The target was shikimate kinase from Oscillospiraceae: MGTRIIVCGLNGTGKSTLGKALSKKLGFHFVDVEDLYFPETGMDDRYAFSRTREEVNRLLISRFQTYEDIVFSAVKGDYGGVMFDYCIILAAPKEVRLQRVKQRSFASFGGRVLPGGDLYEREKSFWGLVQSRQEYFVENWAATLRCPIIRVNTERSIGENVSFLAAQISC

The starting binder was a nanobody, numbered sequentially along its chain: DVQLVESGGGVVQPGGSLRLSCVASGYTISEYIQGWYRQAPGKEREKVAHILITGFALYADSAKGRFTISRDESKNTVYLQMNSLRPEDTAAYYCRARTNSGRLGYWGQGTLVTVSS

Predicted starting complex, target first:
Amino acid sequence: MGTRIIVCGLNGTGKSTLGKALSKKLGFHFVDVEDLYFPETGMDDRYAFSRTREEVNRLLISRFQTYEDIVFSAVKGDYGGVMFDYCIILAAPKEVRLQRVKQRSFASFGGRVLPGGDLYEREKSFWGLVQSRQEYFVENWAATLRCPIIRVNTERSIGENVSFLAAQISC
Amino acid sequence: DVQLVESGGGVVQPGGSLRLSCVASGYTISEYIQGWYRQAPGKEREKVAHILITGFALYADSAKGRFTISRDESKNTVYLQMNSLRPEDTAAYYCRARTNSGRLGYWGQGTLVTVSS
């Protein structure tokens, strides 16, 4: 049985960025839960359509059956039928997280997420969600795990964090 | 086609060292995840060490600090240097080559390591 790593944390902590870099360092398959929820539709708003939680669970289980070694990124890992060997929790200050969320949305949608744009109200609602969530949202789920938990501050460089994490992983 | 042949096992006293070799044929070792596994009498086979396609090595907790996996692409050979051996390291040691999918893999025949006074 291979090694299964979750990279988790609140929105804007850099889960996908760090998870991709770690997976590249280790030669692991990378899965981002956002890609499971929001398949490519050919439309100019990938978030217009979402899979159900049940569909995402089935897709995630299938990935774990296909690939031995996986890095999975999600806010938290409460997906049924899936167990992890390592849990990596990312943290960053709220204002840093909000800024990263805003930058990423603007890079994806441009003026559509600015005042007057057609996606602005959805974006404001998401900022509210990011601001309202507390670290216990992730930590309460992580407390149920029996695997090692490694906490990382993502204000350090990606390279430093990847090197540190790779040294902590056992097979 | 694909063949993995282990060698270097033997009897050694506690605290001793051994170097296991796994000579591969039918494939290029840098294209697969190479690993060492072991099986003690009455126990399930367990991972010992892996060297990933990227060249990065991973170790079981029981092996960290004592064992080193390496590969020599010019000889198409994977090694396990085992230092500070303990009686609980007594097992048959197996070389394995696999892809990340892990459904298909090749195994060697095994080489026996006995650590006893």

All structures and outcomes described here came from computation, not from experiment.

The first variant, N100S+S101G in the binder's CDR3, was predicted to bind much more weakly. N100 had hydrogen-bonded backbone to backbone with target E68 and also bonded to the backbone of D69, while S101 only grazed target T66, Y67 and E68. The variant could not be placed on the target with confidence. Shortening N100 may have removed a polar anchor, but this pair alone could not show which replacement mattered.

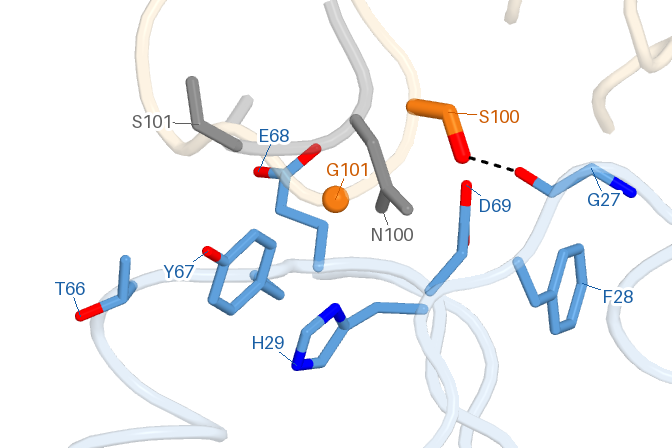
Binder replacements N100S+S101G near target G27 to H29 and T66 to D69, with old side chains in gray, new ones in orange and target residues in blue. The close-ups each come from a single predicted structure, whose polar contacts are dashed; some don't hold up in repeat predictions, and the text doesn't count them.

With H50M+L58W in CDR2, the design ranked far worse. H50 had made only marginal contact with target C171, but L58 had rested against the target's F28, I169 and C171. No reliable binding arrangement emerged afterward. Tryptophan may have been too bulky for the hydrophobic space that leucine filled, although exchanging the polar histidine ring for methionine could also have contributed.

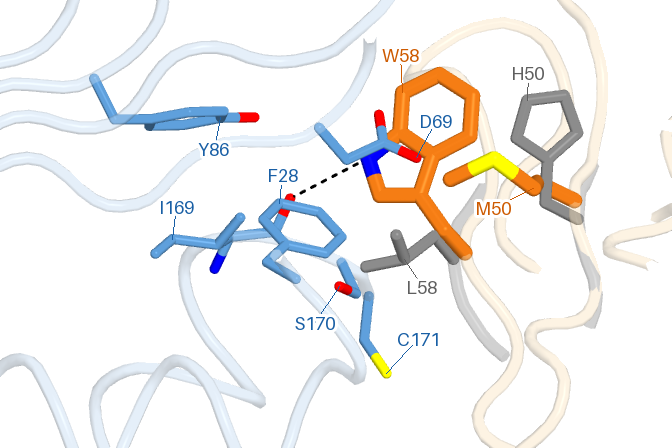
H50M+L58W beside target F28, I169, S170 and C171.

Q34T+N100D was expected to be a far weaker binder. Q34, in CDR1, had no persistent contact with the target, whereas N100 bonded to the backbone of target E68 and D69. The variant's position was uncertain. Aspartate is about the size of asparagine, but lacks its side-chain hydrogen-bond donor and brings a negative charge toward two acidic residues. That was a plausible cause, though an indirect effect of Q34T remained possible.

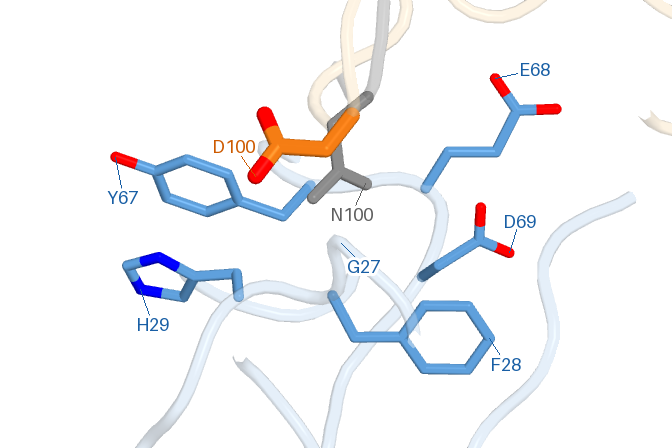
N100D with target G27 to H29 and Y67 to D69.

The CDR3 pair R98M+S101E was predicted to diminish binding sharply. Binder R98 had lain against target E68 and formed salt bridges with E68 and D69. Methionine cannot make such charge pairs, and glutamate in place of the lightly engaged S101 added an acid near the same patch. Either replacement might explain why no convincing complex was found.

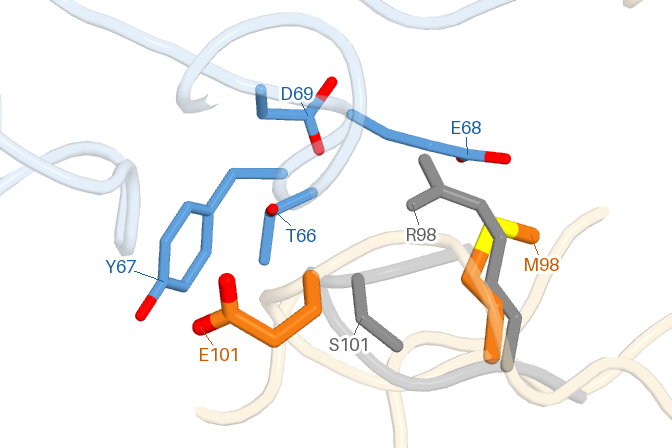
R98M+S101E laid onto the earlier design's pose, near target T66 to D69.

R98E+S101D ranked worse than the working design, which was still the starting nanobody. It reversed the charge of the arginine that had paired with target E68 and D69 and put another acid at binder position 101. The resulting placement was unreliable, consistent with repulsion between like charges. The contacts did not explain why the setback was smaller than with R98M+S101E.

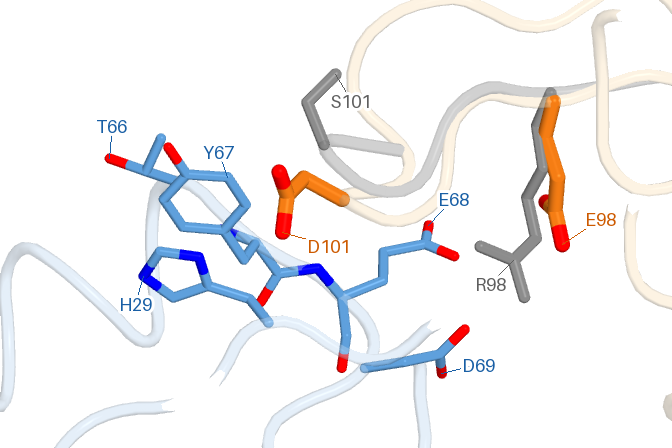
R98E+S101D overlaid on the earlier design's pose, with target H29 and T66 to D69.

The modelled interface deteriorated greatly with Y59P+R96G, leaving no well-defined complex. Y59, in CDR2, had shared a backbone hydrogen bond with C171, the target's last residue, and R96, in CDR3, had formed a salt bridge with target E68. Proline has no backbone NH and restricts the chain's shape, while glycine has no side chain to offer a charge. Both interactions were therefore at risk, and their contributions could not be separated.

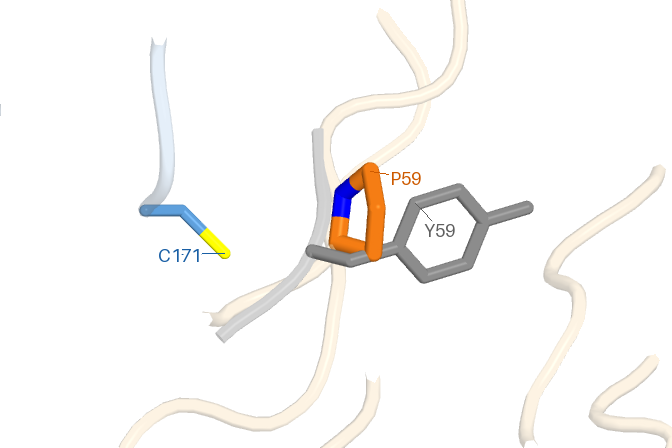
Y59P next to target C171, laid onto the earlier design's pose.

R98Y+N100Y was predicted to bind far more weakly. These CDR3 positions had supplied salt bridges and hydrogen bonds to target E68 and D69, and with tyrosine at both, the binder had no dependable placement. Tyrosine can hydrogen-bond, but it lacks arginine's charge and needs much more room than asparagine, so the rings probably suited this acidic stretch poorly.

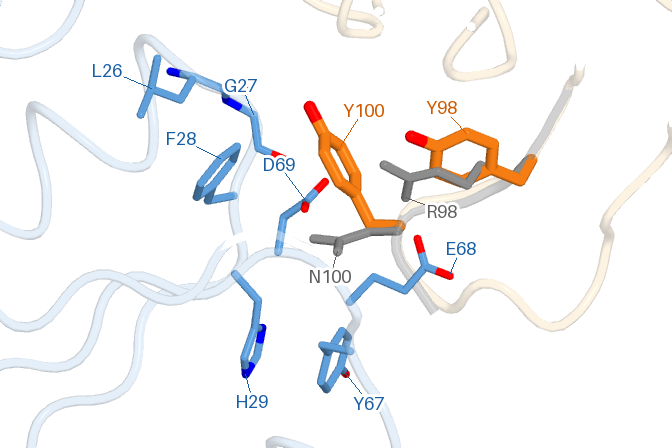
R98Y+N100Y superimposed on the earlier design's pose, near target L26 to H29 and Y67 to D69.

N100S by itself ranked much worse, and its complex was again uncertain. Serine may have been too short to reproduce asparagine's bond to the backbone of target D69 or to hold CDR3 against E68. This replacement was thus sufficient for a large loss, which left the effect of S101G in the first variant unresolved.

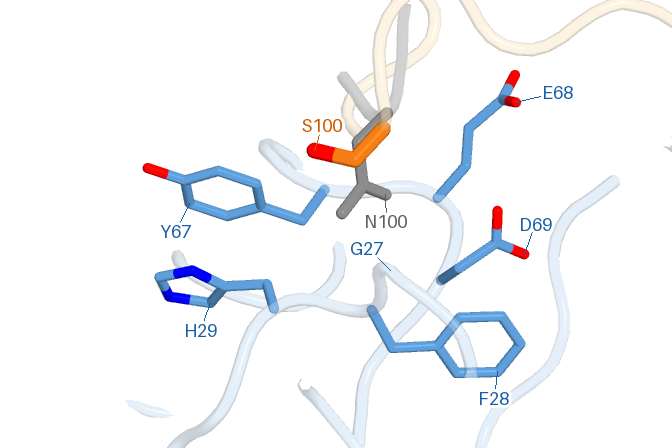
N100S alongside target G27 to H29 and Y67 to D69.

L52I, in CDR2, was expected to make a much weaker binder. Leucine had leaned on L26, at the end of a target helix, while the isoleucine variant found no trustworthy position. The two side chains are alike in size and hydrophobicity, which suggested a sensitivity to exact shape, but the contacts did not account for so large an effect.

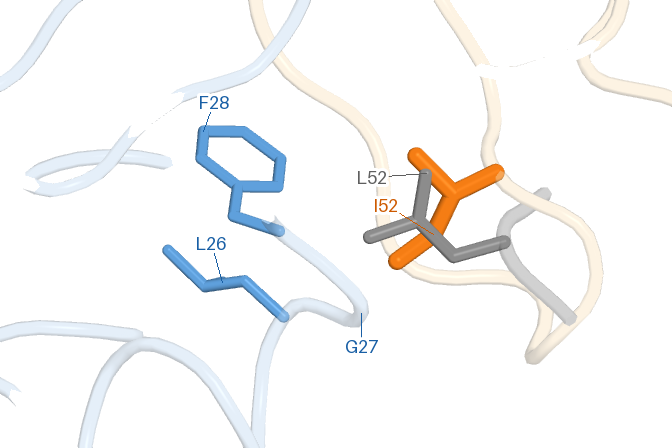
L52I facing target L26, G27 and F28.

L52T+L104E was predicted to boost binding greatly and became the working design. T52 kept the contact with target L26, and CDR3 position 104 had no lasting target contact as either leucine or glutamate. The gains appeared elsewhere: binder I33 settled against target G27, and framework residue Y37 both contacted and hydrogen-bonded to target E68. Threonine branches like isoleucine but is smaller and polar, so it may have let the binder sit closer. E104 might instead have altered CDR3 indirectly, and neither replacement was tested alone.

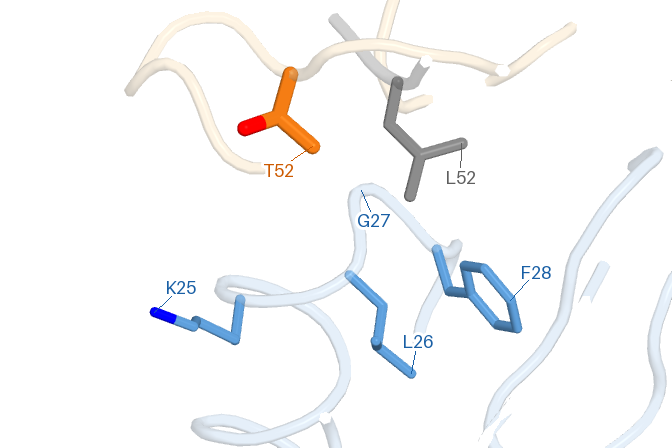
L52T with target K25 to F28.

Adding F56W in CDR2 made the modelled interface deteriorate severely. F56 had lain across target K25, L26 and A166. Tryptophan kept those contacts, reached target S170 and hydrogen-bonded to the backbone of K25, but the binder shifted. Binder K47, T52 and T54 gained hydrogen bonds to target T3, L26 and K25, respectively, while the I33 contact with G27 and the Y37 interactions with E68 disappeared. The larger ring seemed to gain local contacts at the cost of the overall fit.

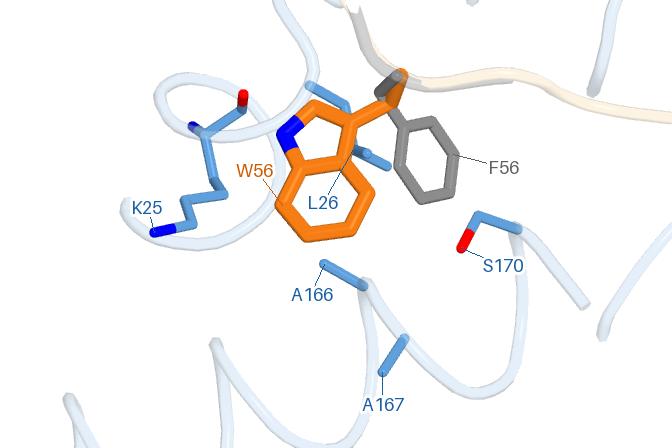
F56W near target K25, L26, A166 and S170, with the old binder laid onto the new pose.

F56R+L58Y ranked far below the working design and yielded no credible complex. Binder F56 and L58 had together covered a largely nonpolar target surface running from K25, L26 and A166 to F28, I169 and C171. Arginine brought a positive charge near target K25, and tyrosine added bulk and a hydroxyl where leucine had fitted. Either could have disturbed this packing.

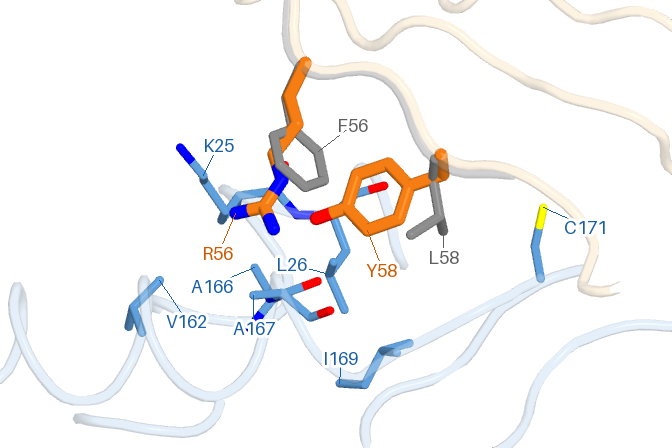
F56R+L58Y laid onto the earlier design's pose, with target K25, L26, A166, I169 and C171.

For T52N+F56G, predicted binding was much weaker. Both CDR2 residues had touched target L26, and F56 had also covered K25 and A166. The variant could not be positioned reliably. Glycine removed the whole aromatic side chain and asparagine put a polar amide beside the target's leucine, so lost hydrophobic packing was a likely explanation, with the share of each replacement unknown.

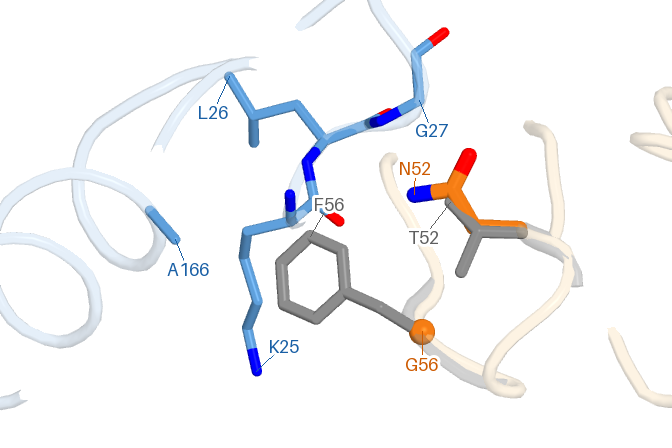
T52N+F56G overlaid on the earlier design's pose, beside target K25, L26, G27 and A166.

S101G, made alone on the L52T+L104E background, was predicted to bind more tightly and joined the working design. Serine had only brushed target Y67, whereas glycine formed backbone-to-backbone hydrogen bonds with target G27, E68 and D69. Binder R103 gained bonds to the backbone of target F64 and Q65. Binder Y37 moved from target E68 to M1, and binder K47 lost its salt bridge with E68. Glycine's small size and conformational freedom probably let CDR3 approach the target's main chain. Its earlier appearance had been in the starting nanobody and together with N100S, which was costly by itself.

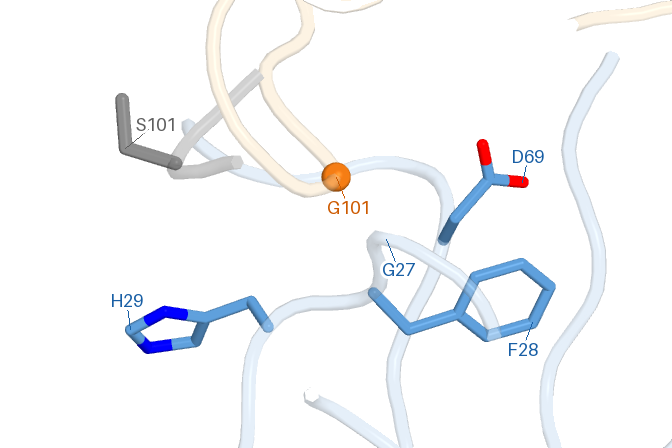
S101G with target G27, F28, H29 and D69, the old binder laid onto the new pose.

I33V+Q34N, in CDR1, left predicted binding essentially unchanged and was not kept. Position 33 skimmed target G27 as either isoleucine or valine, and position 34 had no consistent target contact before or after. Binder N100 gained contact with target F28, while binder W107 lost contact with target M1. Slightly shorter side chains of the same character appeared to be tolerated at these peripheral positions.

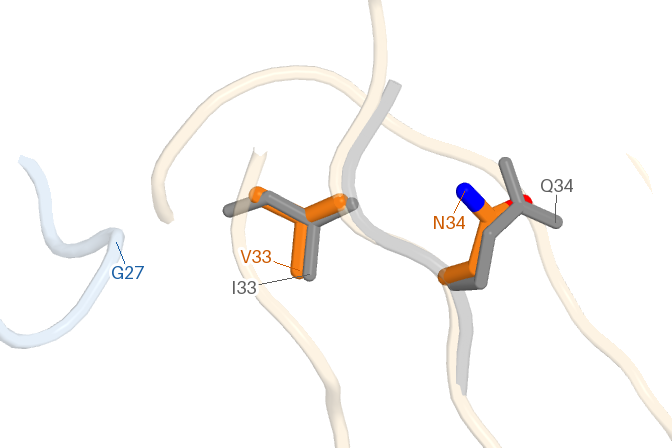
I33V+Q34N with target G27.

T54D ranked about level with the working design and was also left out. This CDR2 threonine had no stable target contact, and aspartate just reached target K24. Although the charges were complementary, so glancing an encounter at the edge of the interface apparently added little.

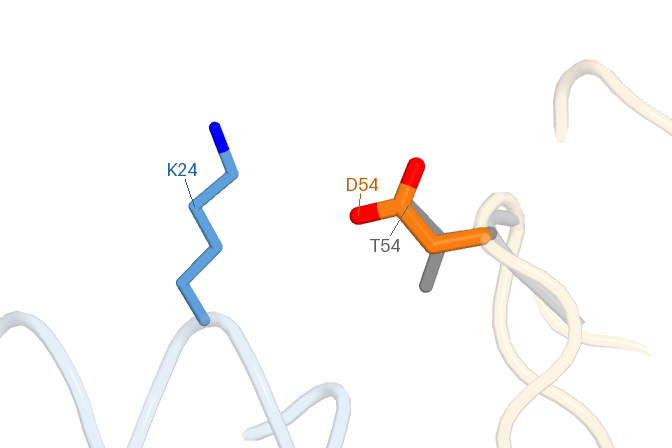
T54D near target K24.

Y59Q+G101K was expected to be a much weaker binder. Q59 retained the backbone hydrogen bond with target C171, but K101 lost glycine's bonds to target G27, E68 and D69 and only grazed T66 and Y67. Binder Y37 and K47 regained polar interactions with target E68, and L58 reached target L26, while binder N100 and W107 lost contact with G27 and M1, respectively. The pattern suggested that lysine kept CDR3 from lying close to the target, despite a charge suited to the nearby acids. A contribution from Y59Q could not be excluded.

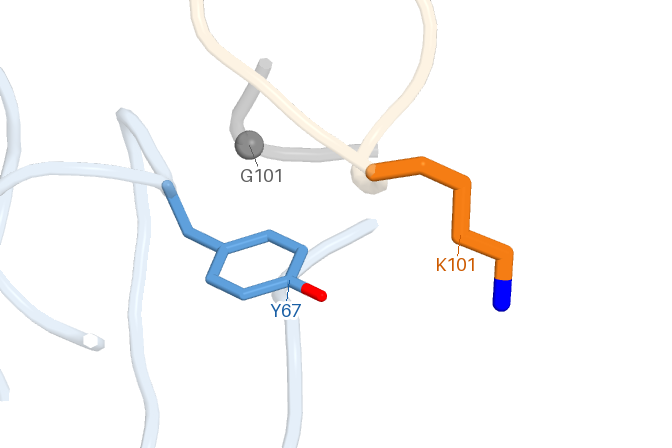
G101K near target Y67, with the old binder laid onto the new pose.

The best design overall carried L52T+S101G+L104E. It ranked far better than the starting nanobody, and its interface was modelled with confidence. Its sequence was: DVQLVESGGGVVQPGGSLRLSCVASGYTISEYIQGWYRQAPGKEREKVAHITITGFALYADSAKGRFTISRDESKNTVYLQMNSLRPEDTAAYYCRARTNGGREGYWGQGTLVTVSS

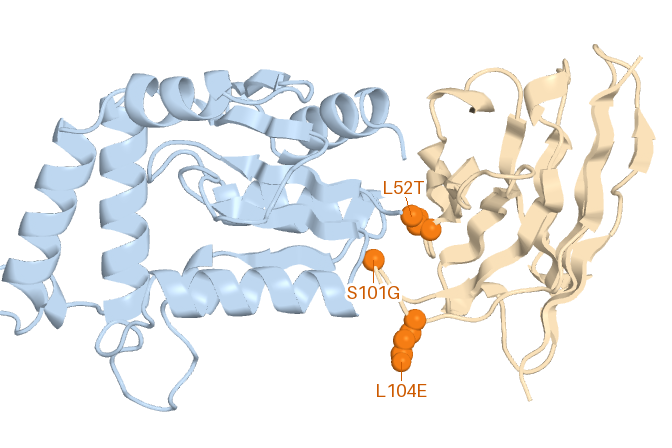
The final complex, with the target in pale blue, the binder in pale orange and side chains that differ from the start as orange spheres.

For the target's nonpolar surface, the predictions favored closely fitted side chains in CDR2: phenylalanine at 56 against K25, L26 and A166, and leucine at 58 against F28, I169 and C171. Threonine at 52, introduced together with E104, contacted target L26, and binder H50 bonded to that residue's backbone and rested on target F28. At the target's C-terminus, the backbone of binder Y59 paired with C171, and framework D61 and K64 hydrogen-bonded to S170. Framework Y37 and W107 covered target M1.

For the acidic target residues E68 and D69, the predictions favored positive partners, supplied by binder R96, R98, R103 and K47. They also favored glycine at 101, which allowed backbone bonding to target G27, E68 and D69. Asparagine at 100 was preferred in the starting nanobody and remained in the final design, where it lay against target G27.

The predictions argued against tryptophan at binder position 56, isoleucine at 52 and serine at 100, each of which was costly alone. Less directly, because the evidence came from paired replacements, they discouraged acids at 98, 100 or 101, removal of the CDR3 arginines, a long side chain at 101, proline at 59, larger rings at 58 and loss of the ring at 56.